# Reading mutations in a nanobody against carbon monoxide dehydrogenase subunit G

The target is carbon monoxide dehydrogenase subunit G from Bacteroidota, possibly a single domain of it: MQLTGSHVVNAPVQTIWAMLMDTDVLAQIVPAVSRLEKVAENEYKAIAEIKLGPVSGSFSGSLSLADIRENEGYTLLVKQNSKIGNADATVNMALKPVGDNQTEVSFDGNARLSGLLARTGQRVISGVATTLTKQFFENLEGAVANAQ

The starting nanobody, numbered sequentially along its chain, is: EVQLVESGGGLVQPGGSLRLSCAASGRTSSTHIMAWFRQAPGQEREFVAGITWSSGIALYADSVRGRFTNSRDNSKNTLYLQMNSLRAEDTAVYYCAASGVSGFKKYLRPELYDYWGQGTLVTVSS

Co-folded model of the target and the binder:
């Protein structure tokens, strides 16, 4: 399953980078997350509560960062478990300045689903992914606005 | 254990300024967010401003954005709140708070903070 998204955020790249690297800010940005705990350098434990129709439940697992390029991007490795199945994803995150106070935040990746999640129709799963993508960018914009 | 001591409160006219200080001592290395809350008589404590410990990112309530500035001095373990253009509705007891637990959504809620100061009164009156 492909995961893609892009949004231009009204902030300098350094500000957005600092937010994405700060666990306490990131917990406000990641959709559905109730807890994001840093357990080691570039490793997190995450708990999420998703309530999107047939994809509803409590998810828990790990998030890891690799290939970190300060102010430019990283690879996000996701392993989440739930009663309805697991989701494993590899997502490349990129930040690109596109104006004085504007940064394009984009991601591109792939997810592998198992269990009941794997038997859920692709259209339903894609709809959930689109919703979470919209929430992520809305929360990021909110964090930028709130920090001003 | 973290101990927090606020200072800098007082009486000020509308449009005036005050600078609040919160001195932190003890095991401050475990702090993830420091914040200012305020409580007016008969009201619940409300979030005013916060700062993340690791990156120094300041966060503000809508009611104070543009008027208040949150900052820290790591060499003194002190959090500051510069309050400008004060209004009568800013009258409250201001509390400094610290959280030792990271990554909770809704850090704006008082129950997520482990350590509190005793408060400093700010009165905005003509």
């Amino acid at each position: 399953m492909q995961l893609t998204g892009s949004h231009v955020v009204n902030a300098p790249v350094q500000t957005i980078w600092a937010m994405l690297m700060d666990t306490d800010v990131l917990a406000q940005i990641v959709p559905a997350v109730s807890r994001l705990e840093k357990v080691a350098e570039n490793e997190y434990k995450a708990i999420a509560e998703i309530k999107l129709g047939p994809v509803s439940g409590s998810f828990s697992g790990s998030l890891s960062l690799a290939d970190i390029r300060e102010n430019e991007g990283y690879t996000l490795l996701v392993k989440q478990n739930s009663k309805i199945g697991n989701a494993d994803a590899t997502v490349n995150m990129a930040l690109k300045p596109v104006g004085d106070n504007q940064t394009e935040v984009s991601f591109d990746g792939n997810a592998r689903l198992s269990g009941l999640l794997a038997r859920t129709g692709q259209r339903v799963i894609s709809g959930v992914a689109t919703t979470l993508t919209k929430q992520f960018f809305e929360n990021l914009e909110g964090a930028v606005a709130n920090a001003q | 254990e973290v101990q927090l001591v606020e200072s800098g409160g007082g009486l000020v006219q509308p449009g005036g300024s005050l600078r609040l200080s919160c001195a932190a001592s003890g095991r401050t290395s475990s702090t993830h967010i420091m914040a200012w809350f305020r409580q007016a008589p008969g009201q619940e404590r409300e979030f005013v401003a916060g700062i993340t410990w690791s990156s120094g990112i300041a966060l503000y309530a809508d009611s104070v954005r543009g008027r208040f500035t949150n900052s820290r001095d790591n060499s003194k373990n002190t959090l500051y709140l510069q309050m400008n253009s004060l209004r009568a509705e800013d009258t409250a007891v201001y509390y400094c708070a610290a959280s030792g637990v990271s990554g909770f959504k809704k850090y704006l809620r008082p129950e997520l903070y482990d350590y509190w100061g005793q408060g400093t009164l700010v009165t905005v009156s003509s």

Nothing here is measured: all structures and effects on binding are computed predictions.

## Round 1

What happens if the binder takes Thr52Gly and Ile57Phe in CDR2, plus Tyr107Arg in CDR3? The combination is expected to hurt, and the parent stays.

In the parent, Thr52 hydrogen-bonds to the target's Asp22, Ile57 rests on its Ala18, Met19 and Val25, and Tyr107 lies against its Gln28. Glycine has no hydroxyl to offer and phenylalanine may crowd the hydrophobic patch, but the variant has no reliable pose to confirm either idea.

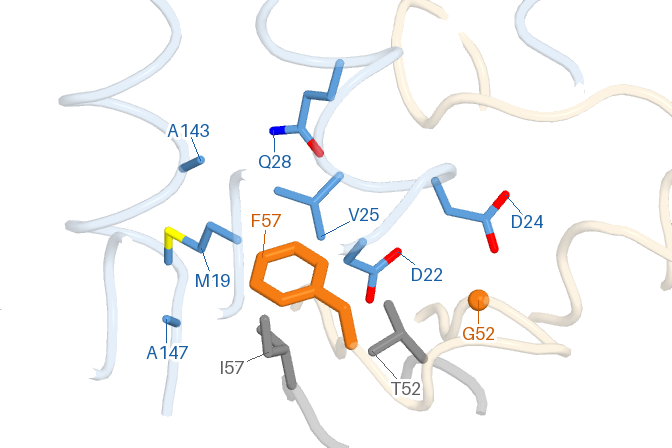
Ile57Phe and Thr52Gly with target Met19, Asp22 and Val25, showing old side chains in gray, new ones in orange and target residues in blue. In every panel, a dashed line is a polar contact in that particular model; the description keeps to bonds found in a majority of the models.

## Round 2

Does Leu59Arg in CDR2 make a difference? Predicted binding is essentially unchanged, so the mutation is not kept.

Leu59 only grazes the target's Asn146. Arginine settles against it and hydrogen-bonds to the target's Gln28, but the binder's Arg65 loses its own bond to Asn146. Gain and loss may cancel.

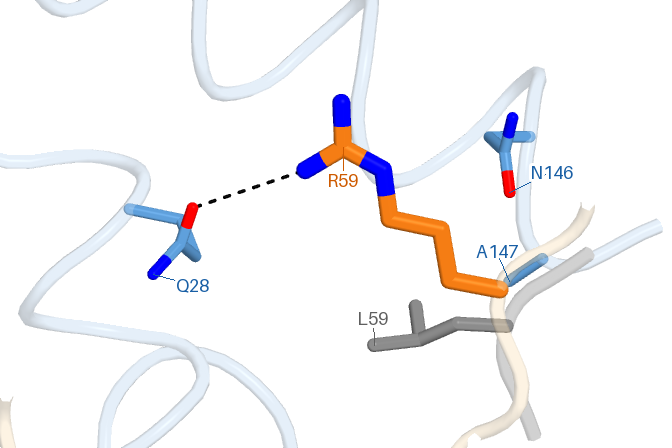
Leu59Arg with the target's Gln28, Asn146 and Ala147.

## Round 3

How does the binder fare with Thr52Ser in CDR2 and Phe104Met in CDR3? The pair is predicted to improve binding and is carried forward.

Ser52 keeps threonine's hydrogen bond to the target's Asp22, with less packing. Met104, like phenylalanine, leans on the target's Arg35 and bonds through its backbone to Gln28. The binder's Leu59 now meets the target's Ala143 and Asn146. Leaner side chains may let the loops seat better, though neither mutation can be credited alone.

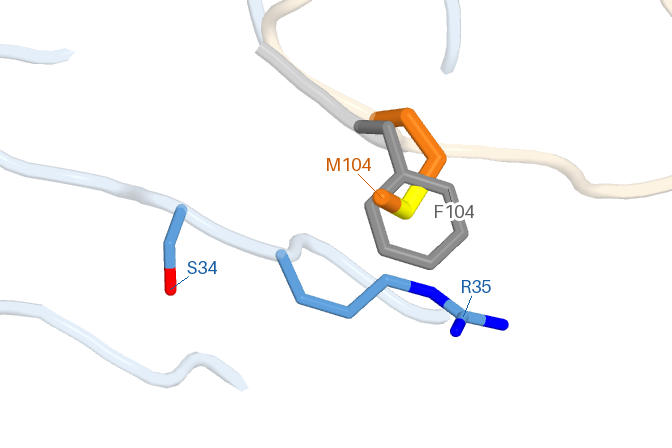
Phe104Met with the target's Ser34 and Arg35.

## Round 4

What follows from Ala58Pro in CDR2, with Lys105Arg and Leu108Gln in CDR3? The set is computed to be strongly favorable, and this variant becomes the parent.

Lys105 hydrogen-bonds to the backbone of the target's Val30. Arginine extends this to Ala27 and Val33 and pairs backbone to backbone with Ser34. Its broad guanidinium group is well suited to clustered carbonyl oxygens.

Pro58 fits against the target's Ala147, which alanine only brushes, while position 108 has no lasting contact either way. The binder's Tyr60 gains a bond to the target's Asn146, although Leu59 loses its packing and Ser102 its bond to the target's Asp24. Arg105 is a plausible contributor, but it is not isolated here.

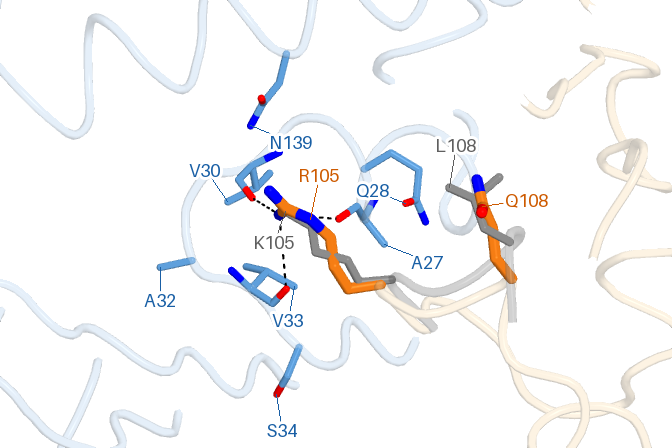
Lys105Arg and Leu108Gln with the target's Ala27, Gln28, Val30, Val33 and Ser34.

## Round 5

What do Gly103Lys and Arg105Lys do to CDR3? Together they are expected to hurt badly and are dropped.

The backbone of Gly103 bonds to the target's Asp24 and Leu36, whereas Lys103 merely skims its Ser34. Lys105 retains only the bond to the target's Val30. Since earlier parents manage with Lys105, losing glycine's close approach may be an important part of the cost.

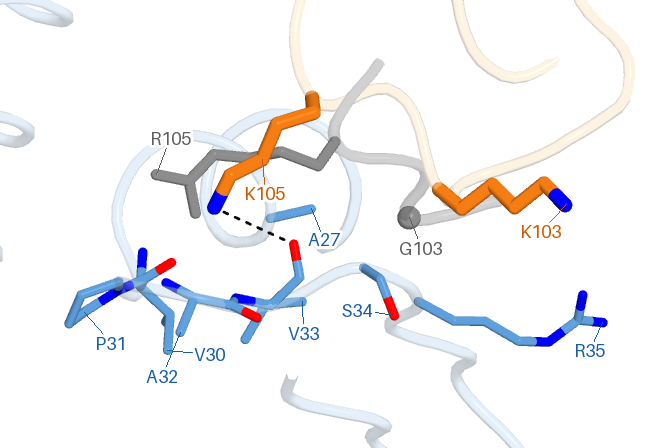
Arg105Lys and Gly103Lys with the target's Ala27, Val30, Val33 and Ser34.

## Round 6

What about Tyr107Asp alone in CDR3? It is predicted to impair binding, so tyrosine stays.

The ring lies against the target's Gln28, while the short, charged aspartate finds no stable partner. The binder's Ser102 and Met104 also let go of the target's Arg35, and Gly103 of its Leu36, despite new CDR2 contacts. Tyrosine probably helps hold the whole loop in place.

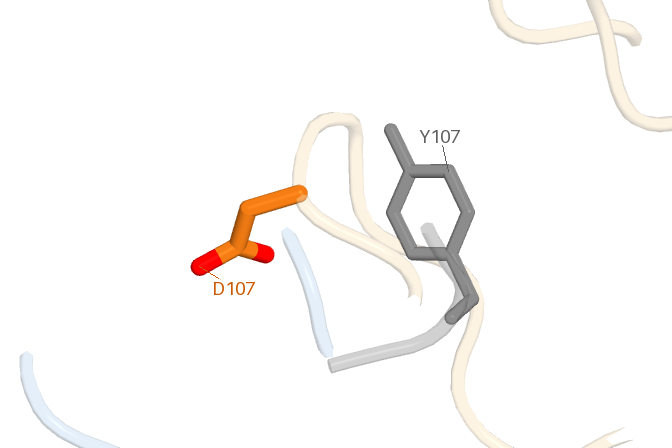
Tyr107Asp, with the old binder laid onto the new pose and no target residue near enough to draw.

## Round 7

Where do Ser52Arg and Ser55Arg in CDR2, plus Tyr107Ser in CDR3, lead? They are computed to be very unfavorable, and the parent stands.

Both serines hydrogen-bond to the target's Asp22. Arginine complements that charge but may be too long for the space, and Ser107 lacks the ring that meets the target's Gln28. With no dependable pose, these remain guesses.

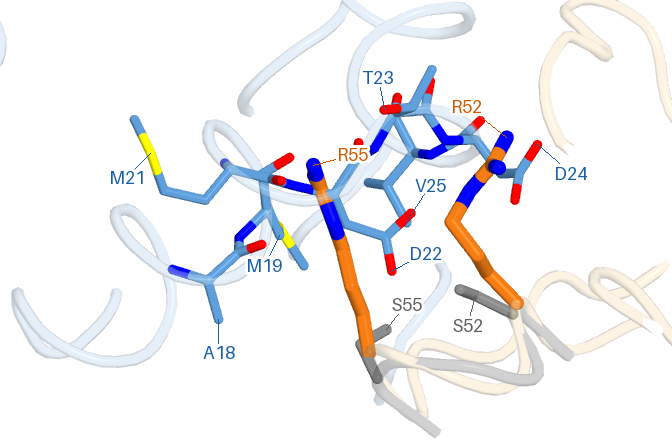
Ser52Arg and Ser55Arg, laid onto the earlier design's pose, with the target's Met21, Asp22 and Asp24.

## Round 8

How does CDR3 respond to Val101Gln, Ser102Glu and Gly103Pro? The trio is predicted to impair binding severely and is set aside.

Val101 and the backbone of Ser102 engage the target's Arg35. Gln101 has no persistent contact, and Glu102 sits against the target's Glu37, a like charge. Pro103 touches the target's Thr23 and Asp24 but, lacking an amide hydrogen, cannot reproduce glycine's backbone bonding. The binder's Arg105 also leaves the target's Ser34, suggesting that the loop peels off this strand.

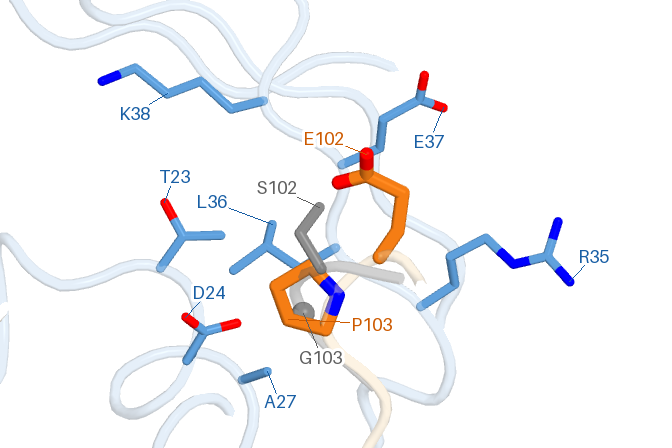
Gly103Pro and Ser102Glu with the target's Thr23, Asp24, Leu36 and Glu37.

## Round 9

What is the effect of Ile57Arg in CDR2 with Ser102Gln in CDR3? They are expected to hurt considerably, and neither is kept.

Arg57 still touches the target's Met19 and Val25 but loses Ala18, and it places a charge on a hydrophobic surface. Gln102 trades a backbone bond to the target's Arg35 for contacts with Thr23, Glu37 and Lys38. The binder's Ser54 loses its bond to the target's Asp22. The new contacts apparently do not repay these costs.

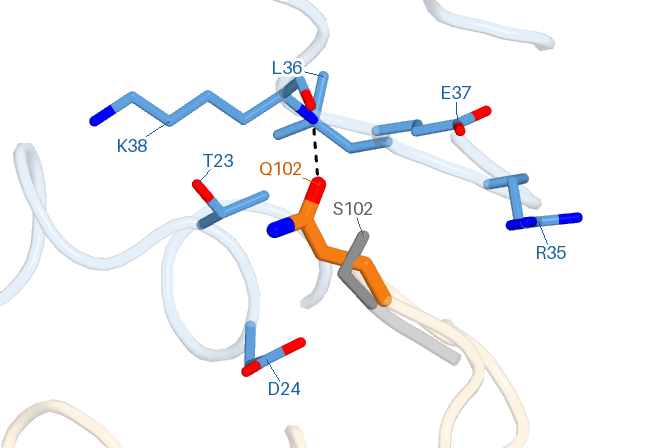
Ser102Gln with the target's Thr23, Arg35, Glu37 and Lys38.

## Round 10

What comes of Ser52His and Ile57Leu in CDR2, plus Arg105Ala in CDR3? The set is computed to be highly unfavorable and is discarded.

No trustworthy pose emerges. Alanine cannot reach the target carbonyls that Arg105 engages, histidine may crowd the target's Asp22, and leucine reshapes the contact with its Met19 and Val25. Their separate costs are unknown.

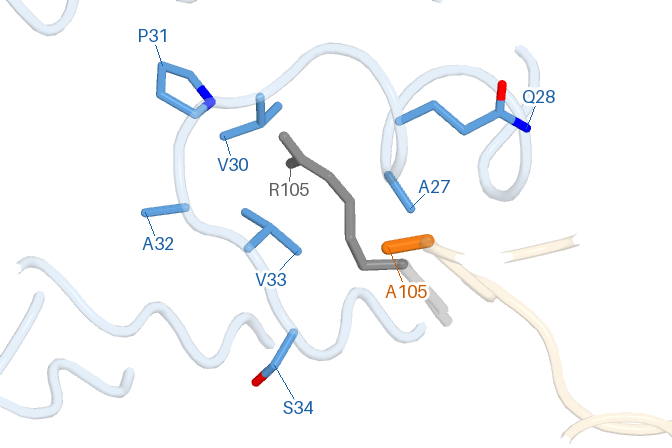
Arg105Ala with the target's Ala27, Val30, Val33 and Ser34.

## Round 11

And if Ile57His in CDR2 joins Ser102Ala and Gly103Tyr in CDR3? Binding is predicted to be greatly impaired, leaving the parent in place.

The variant cannot be placed with confidence. Histidine brings polarity to the target's hydrophobic patch, and tyrosine adds bulk where glycine approaches its Leu36. Ala102 could in principle keep serine's backbone bond to the target's Arg35, making it the least likely cause.

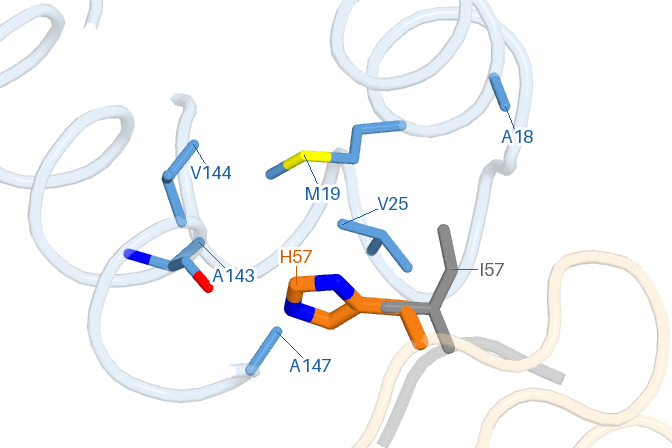
Ile57His with the target's Ala18, Met19 and Val25.

## Round 12

Does Ser55His in CDR2 shift the balance? It is computed to be about neutral, and serine is retained.

Histidine preserves the hydrogen bond to the target's Asp22, adds another through its backbone, and reaches the target's Ala18 and Met21. The position evidently has room for a ring, though the contacts do not explain why nothing is gained.

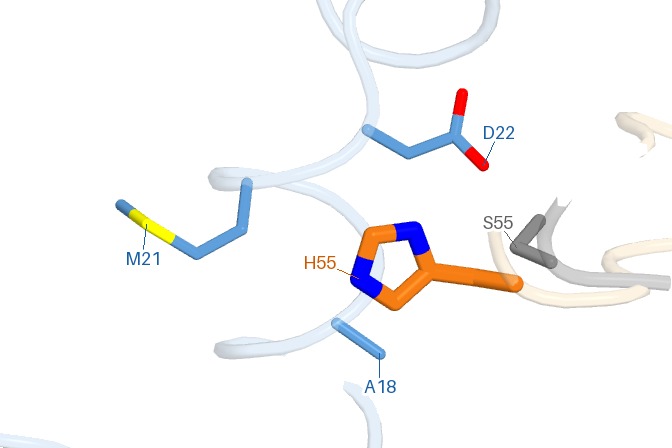
Ser55His with the target's Ala18, Met21 and Asp22.

## Round 13

How do Leu59Val in CDR2 and Arg105Ile in CDR3 play out? The pair is expected to hurt a great deal and is not adopted.

Val59, like leucine, hardly reaches the target's Asn146. Ile105 still touches the target's Ser34 and bonds through its backbone to Gln28, but its hydrocarbon side chain offers nothing to the carbonyls of Ala27, Val30 and Val33. That is the likelier cause, although the binder's Tyr60 and Ser102 also lose backbone bonds.

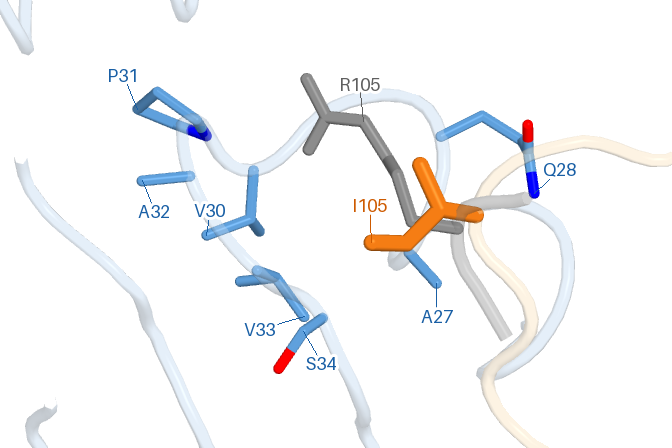
Arg105Ile with the target's Ala27, Gln28, Val30, Val33 and Ser34.

## Round 14

What about Ser52Gly in CDR2 with Ser102Arg in CDR3? They are predicted to impair binding sharply, so both serines remain.

As in round 1, a variant with Gly52 has no credible pose, which fits a need for the hydroxyl facing the target's Asp22. Arg102 might also be repelled by the target's Arg35, to which Ser102's backbone bonds.

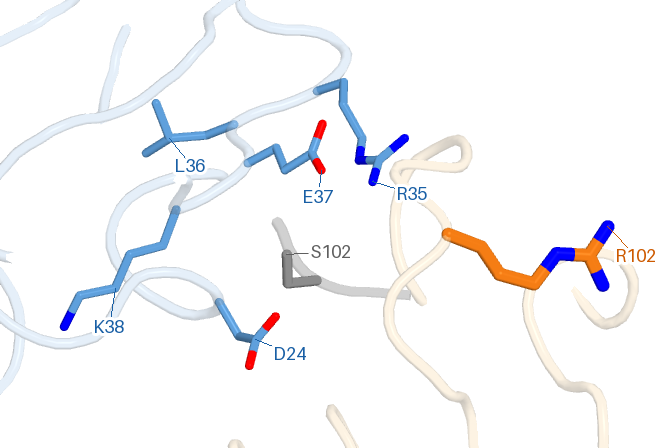
Ser102Arg, laid onto the earlier design's pose, with the target's Asp24, Arg35 and Glu37.

## Round 15

What does Leu112Lys in CDR3 do? It is expected to help and is kept.

Neither residue has a sustained contact with the target. Elsewhere, the binder's His32 meets the target's Asp24, and Tyr60 pairs with its Asn146 backbone and touches Ala147. Met104 loses its packing on the target's Arg35, as does Arg65 on Asn146. The contacts give no clear explanation, and the effect may be indirect.

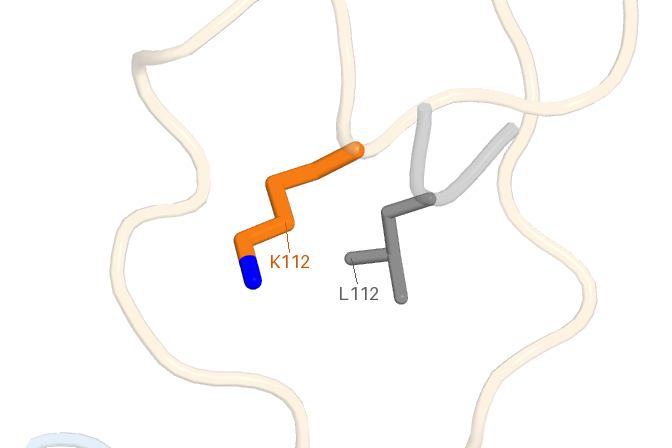
Leu112Lys, with no target residue close enough to draw.

## What this target asks of a binder

The best design carries Thr52Ser, Ala58Pro, Phe104Met, Lys105Arg, Leu108Gln and Leu112Lys. It is predicted to bind far better than the start, with moderate confidence in the modelled interface.

Its sequence is: EVQLVESGGGLVQPGGSLRLSCAASGRTSSTHIMAWFRQAPGQEREFVAGISWSSGIPLYADSVRGRFTNSRDNSKNTLYLQMNSLRAEDTAVYYCAASGVSGMRKYQRPEKYDYWGQGTLVTVSS

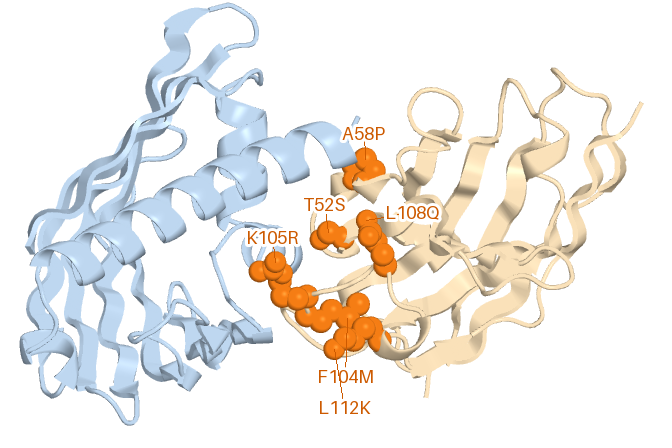
The final complex, with the target pale blue, the binder pale orange and side chains that differ from the start as orange spheres.

In CDR2, the predictions favor small hydroxyl side chains at 52, 54 and 55 around the target's Asp22, with histidine also tolerated at 55. They favor Ile57 on the target's Ala18, Met19 and Val25. Nearby, the binder's Pro58, Tyr60 and Arg65 cover target residues Ala145 to Gln148.

In CDR3, they favor Gly103 for backbone bonding to the target's Asp24 and Leu36, Arg105 for its carbonyls around Val30 and Val33, and Tyr107 against its Gln28.

They disfavor aspartate at binder position 107. They also weigh against replacing Ile57 or Gly103, enlarging Ser102, losing the hydroxyl at 52 or placing a nonpolar residue at 105, though these lessons all come from combined mutations. Extra contacts alone bring no assured gain in predicted binding.